# Substitutions in a minibinder against a bacterial transcriptional regulator

The target is a bacterial two-component transcriptional regulator of the winged helix family, possibly just one domain of it.

Target sequence: MAQKQSKILIVENDLPVAHTLELKLSKAGYLTKVVTDGEEALVTLEKEKYDLILLDLVLPKMDGFDFLAKLSSNKFAPRVLVLTNLSQDEDVKRAKDLGAEHYYIKANTPIVKVVDKIQELLG

Starting minibinder, 63 residues: GMTEEELKEIKKELEEKVKTEEDARKLLKQKKKEHPNFTAEEFYRVALYVGYFSLKDIEEILQ

In silico complex, binder last:
């Protein structure tokens, strides 16, 4: 009997946060990969399938809103959970209009809460 | 400063001993007292790994 691990792409350029997310999610049973910009994220998504993207909107090169816009044109895009320090109501609305399922503010959100939500979404 | 070996040992201890946010606060404050030579950045990484704290919480704890 084959059992497939859910796969999570972490798009985050704050490396302490990214590596902590990776370690906690891997310990929770998920396969993870960290990329640090939206262009690398898009290349990665062309090569491998992911079940969820954990996305910081503040990134070098291609910012997270541009990344979301490119994903929203793809019916088979992974689920998107945003974890970022952009906290204006307009940022939240824009991300959700572009397909983000949940939006968390890094400054106010313990990492275990994000891991718990991911487990709720993916099992 | 904090060595990679020290960081690994602290992470293991936190995983084994921390089961609540209250546990996390006590142990982190204890580690800060035990290691006055660790930088704020090094302690930030330890506090982040614990996972029970937002970034704002970490700043408050490390003051």

The site comprises target Asp14, the helical stretch from Leu15 to Lys27, and the helix and loop segment from Lys106 to Val112. All structures and binding effects described here come from computation, not experiment. Each trial modifies the parent sequence, the best design up to that point.

Trial 1. Alanine goes in place of both Val50 and Leu55 in the starting binder, which the model cannot place reliably on the target. Predicted affinity increases, and both substitutions are kept. Ala50 grazes target Lys24 and Val112, while Ala55 forms a backbone-to-backbone hydrogen bond with target Ala107. Smaller side chains may let the backbone approach, though neither substitution is tested alone.

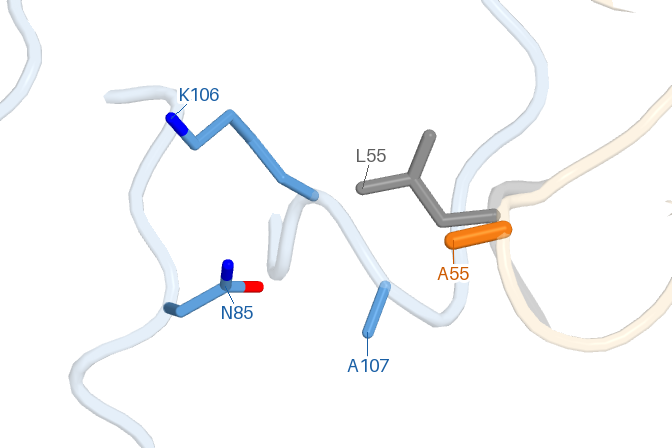
Alanine (orange) in place of binder Leu55 (gray), with target Asn85, Lys106 and Ala107 (blue). These views use one predicted model apiece and draw its polar contacts as dashes; only those that persist from model to model count as bonds in the text.

Trial 2. Leucine is put in place of binder Phe53, a loop residue that brushes target Pro110. The variant is expected to be a stronger binder and becomes the parent sequence. Leu53 touches Pro110 just as lightly, so the contacts do not explain the gain.

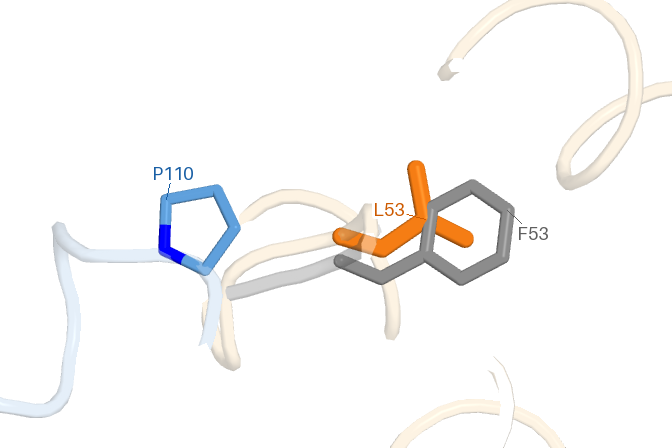
Leucine in place of Phe53, with target Pro110.

Trial 3. The binder receives glutamate in place of Asn37, which has no stable target contact, and proline in place of Tyr49, which lies against target Leu23 and hydrogen-bonds through its backbone to Lys24. Predicted affinity decreases. The Pro49 backbone bonds to target Thr20 and that of Ala50 to Lys24. However, binder Glu15 loses its salt bridge to target Lys27, and Leu48 leaves target Pro16 and Val17, which may outweigh the new bonds.

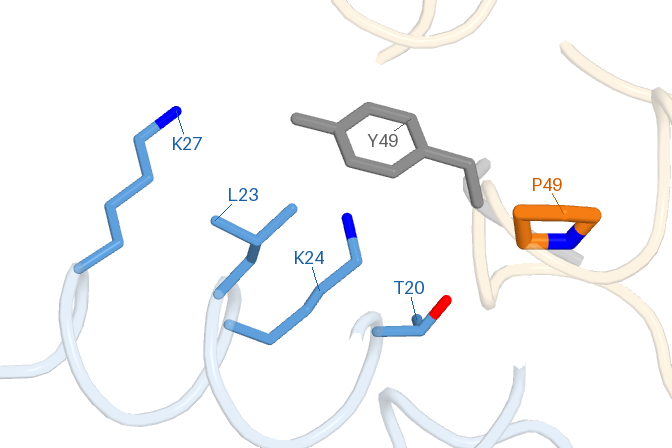
Proline in place of Tyr49, with target Thr20, Leu23, Lys24 and Lys27.

Trial 4. Proline in place of Tyr49 is now paired with asparagine in place of Glu15, the helix 1 partner of target Lys27. This design is less likely to bind, by the model. It has no reliable bound position, so contacts offer no explanation.

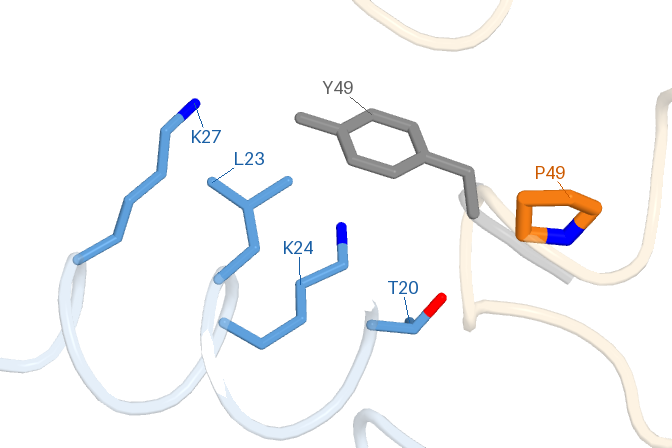
Proline in place of Tyr49, with target Thr20, Leu23, Lys24 and Lys27.

Trial 5. Valine goes in place of binder Lys11, which lacks a lasting target contact, and leucine in place of Ala55, which sits against target Ala107. Predicted affinity is higher, and both are retained. Leu55 keeps the backbone bond and reaches target Lys106 as well as Ala107, while the Ala50 backbone bonds to target Lys24. The extra packing may help, but Val11 could also contribute.

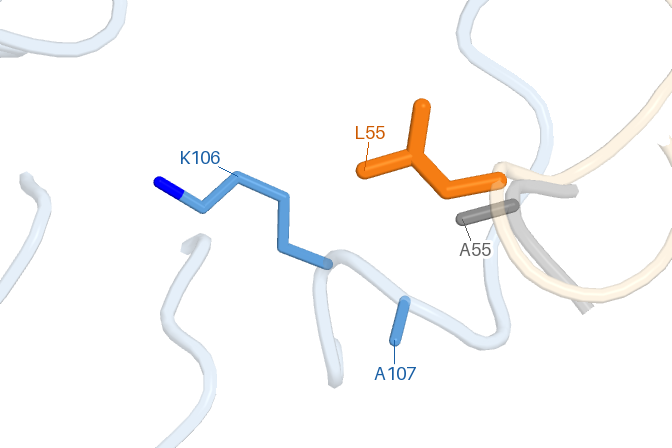
Leucine in place of Ala55, with target Lys106 and Ala107.

Trial 6. The binder loop takes glutamine in place of Tyr52, which rests on target Val112, and methionine in place of Leu53, beside target Pro110. The pair is predicted to be damaging. Both new residues merely skim the target, and binder Ser54 loses its hydrogen bond to the target Ala107 backbone. Lost aromatic packing may matter more than a new salt bridge from Glu15 to target Lys24.

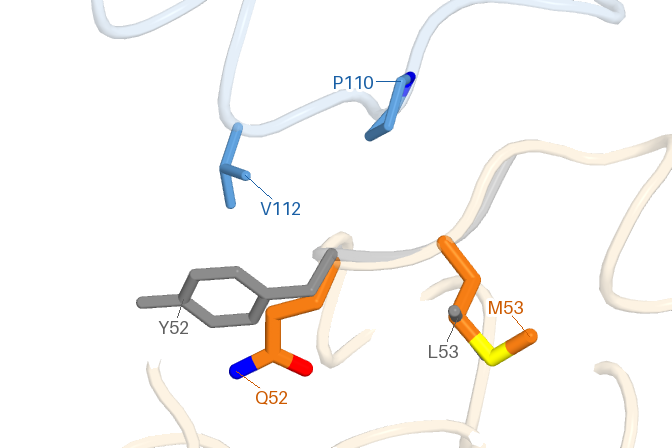
Glutamine and methionine in place of Tyr52 and Leu53, with target Pro110 and Val112.

Trial 7. Binder helix 3 receives leucine in place of Ala47, which has no persistent target contact, and proline in place of Tyr49, which engages target Leu23 and Lys24. Predicted affinity increases, giving a new parent sequence. Leu47 stays off the target and Pro49 only grazes target Thr20 and Lys24. Ser54 loses its bond, but binder Glu4 and Leu7 now meet target His19, and Leu7 also meets Pro16. Helix 1 may be better seated. Given trials 3 and 4, the effect of proline appears to depend on the accompanying residues.

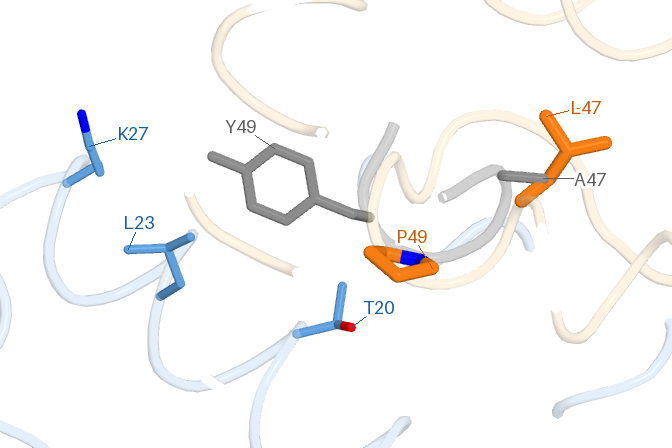
Leucine and proline in place of Ala47 and Tyr49, with target Thr20, Leu23 and Lys27.

Trial 8. Tyrosine goes in place of binder Lys8, which contacts target His19 and forms a salt bridge with Glu22, and phenylalanine in place of Leu53, near target Pro110. Predicted affinity is essentially unchanged, and the parent sequence stays. Tyr8 finds no stable partner and Glu4 and Leu7 lose their packing, perhaps offset by the restored bond from Ser54 to target Ala107.

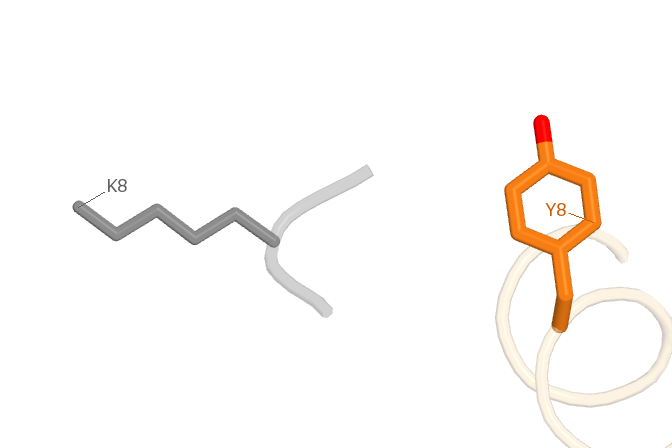
Tyrosine in place of Lys8, with the old binder overlaid on the new pose.

Trial 9. Asparagine goes in place of binder Glu15, which lies against target Leu23 and pairs with Lys27, and glutamate in place of binder Asp23, which has no stable target contact. The combination is predicted to be advantageous and is carried forward. Asn15 retains the Leu23 contact and hydrogen-bonds to Lys27, Glu23 stays off the target, and Val11 gains packing against target His19 and Thr20. The shorter residue at 15 may let helix 1 settle closer.

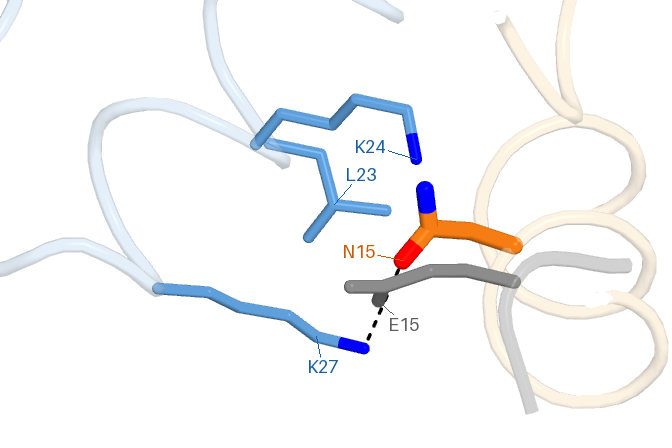
Asparagine in place of Glu15, with target Leu23, Lys24 and Lys27.

Trial 10. The binder takes leucine in place of Asn15, the partner of target Leu23 and Lys27, and serine in place of Gly51, whose backbone bonds to those of target Ile111 and Val112. Predicted affinity is far lower. Ser51 keeps both bonds and leans on Ile111, but Leu15 disengages, Glu4 leaves target His19, and Leu7 leaves target Leu15. Leucine's side chain cannot hydrogen-bond, and serine may crowd the loop; either could displace helix 1.

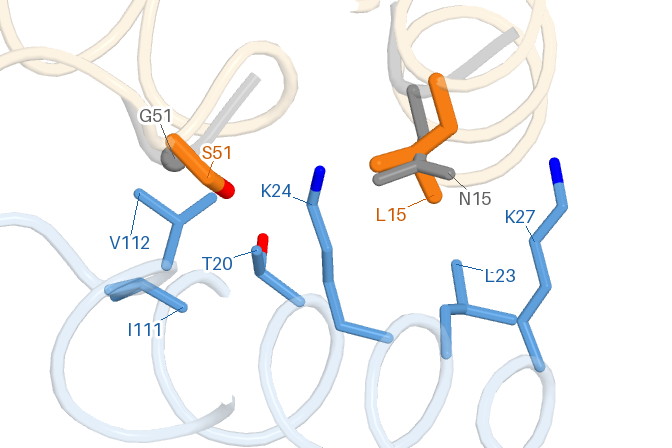
Leucine and serine in place of Asn15 and Gly51, with target Leu23, Lys27, Ile111 and Val112.

Trial 11. Serine goes in place of Asn15, which bonds to target Lys27, and glycine in place of Leu55, which covers target Ala107. A weaker binder is expected. Ser15 scarcely reaches target Leu23, Lys24 and Lys27, and Gly55 retains only the backbone bond. Both may be too small for their positions.

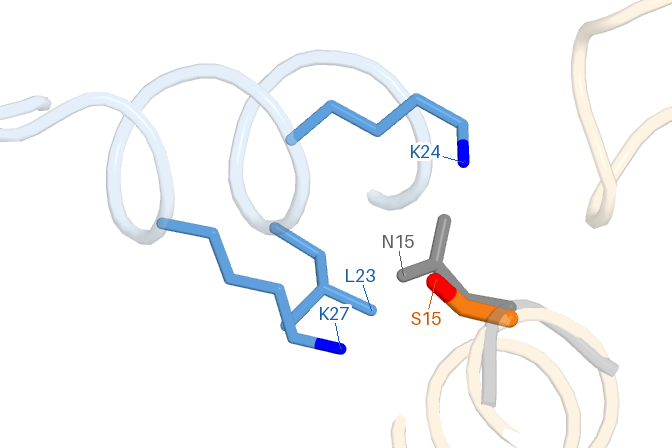
Serine in place of Asn15, with target Leu23, Lys24 and Lys27.

Trial 12. Alanine goes in place of binder Val11, which nestles among target His19, Thr20 and Leu23, and glutamate in place of Asp57, which brushes target Pro110. Predicted affinity decreases. Glu57 keeps that light contact, but Ala11 only skims Leu23, and Leu7 loses its packing. Reduced nonpolar contact is the likely cause, despite a new bond from Asn15 to target Lys24.

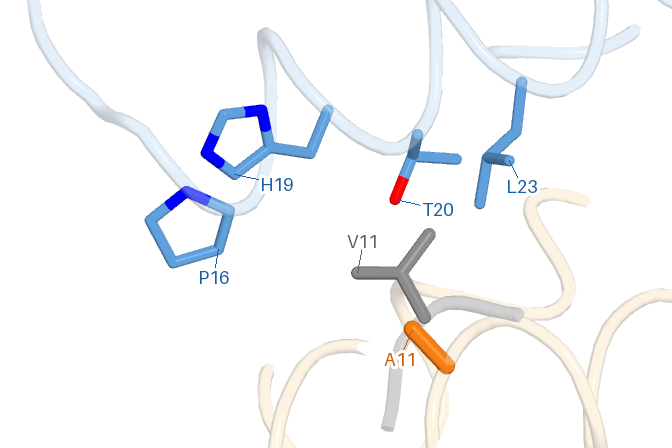
Alanine in place of Val11, with target Pro16, His19, Thr20 and Leu23.

Trial 13. The substitutions are lysine in place of Arg45, which forms a salt bridge with target Asp14, and phenylalanine in place of Tyr52, which rests on target Val112. By the model, binding is less likely. Phe52 preserves the packing, but Lys45 loses the bridge and Asn15 its bond to target Lys27. Arginine's reach and broad charged group may matter beyond charge alone.

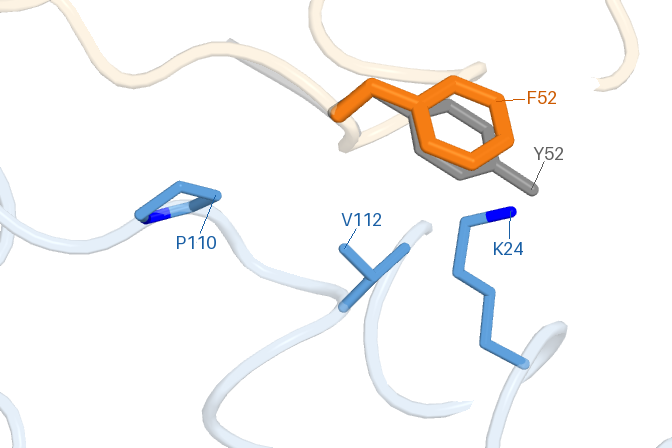
Phenylalanine in place of Tyr52, with target Lys24, Pro110 and Val112.

Trial 14. The sole substitution is alanine in place of Lys8, which lies against target His19. It is predicted to be damaging. Ala8 has no stable contact and binder Glu4 also lets go of His19, suggesting that the long lysine supports this cluster.

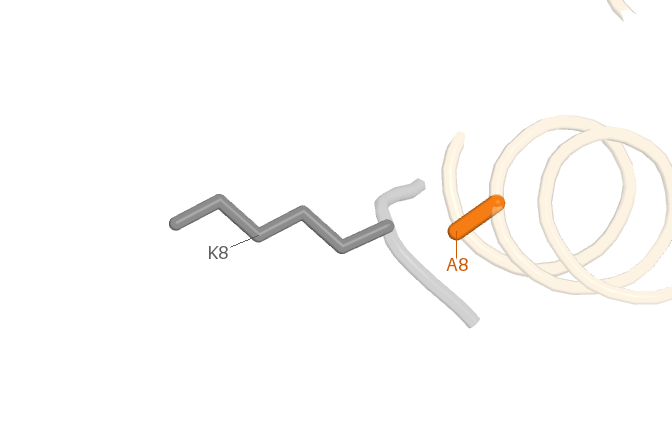
Alanine in place of Lys8, with the old binder overlaid on the new pose.

Trial 15. Arginine goes in place of binder Tyr44, which grazes target Lys106, and isoleucine in place of Leu55, the partner of target Ala107. Predicted affinity decreases sharply, and the binder can no longer be placed reliably. Charge repulsion near Lys106 and a β-branched residue disturbing the backbone pairing are both possible causes.

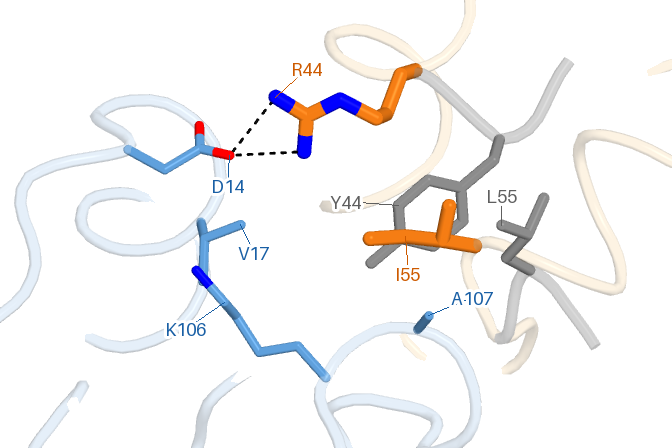
Arginine and isoleucine in place of Tyr44 and Leu55, with target Asp14, Val17, Lys106 and Ala107.

Trial 16. Tyrosine returns in place of Pro49, which skims target Thr20 and Lys24, and phenylalanine in place of Leu53, beside target Pro110. The result is expected to be a much weaker binder. Tyr49 regains target Leu23 and Lys24, and Leu55 reaches target Lys106, but Glu4 and Leu7 lose target His19 and Leu15, respectively. The added bulk may shift helix 1.

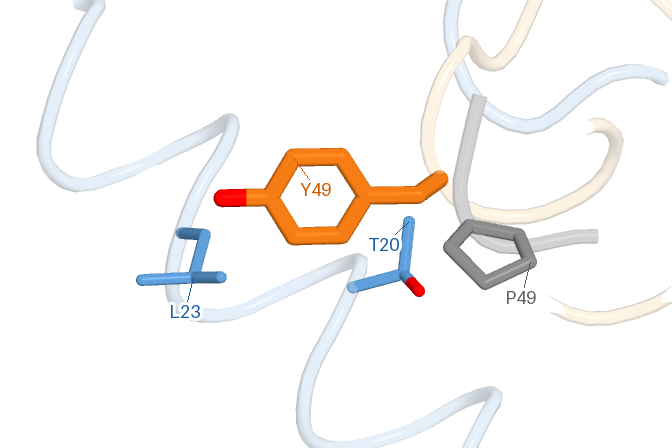
Tyrosine in place of Pro49, with target Thr20 and Leu23.

The best design comes from trial 9. Its predicted affinity is far higher than that of the start, and its interface is modelled with confidence. It differs from the start by Val11, Asn15, Glu23, Leu47, Pro49, Ala50 and Leu53.

Final sequence: GMTEEELKEIVKELNEKVKTEEEARKLLKQKKKEHPNFTAEEFYRVLLPAGYLSLKDIEEILQ

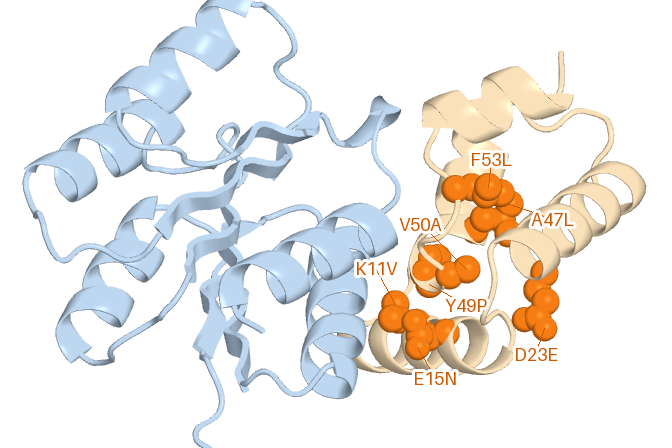
The final complex, with the target pale blue, the binder pale orange and side chains that differ from the start as orange spheres.

The predictions favor a binder that holds both parts of the site. Along the target helix, they favor glutamate at binder position 4 and lysine at 8 around target His19, nonpolar Leu7 and Val11 for packing, and an amide at 15 that reaches target Lys27. Binder Arg45 pairs with target Asp14, and Leu48 covers target Pro16 and Val17.

The other segment is held by backbone hydrogen bonds, from binder Gly51 to target Ile111 and Val112 and from Leu55 and Lys56 to target Ala107, with binder Ser54 lying against target Asn108 to Pro110. Here the model prefers small residues at 50 and 51, an aromatic ring at 52, and leucine at 53 and 55, with Pro49 accompanied by Leu47 nearby.

The predictions disfavor alanine at 8 or 11, leucine or serine at 15, lysine at 45, and Arg44 combined with Ile55. Most of these preferences rest on paired substitutions, and several of the poorer designs gain a local contact while loosening helix 1.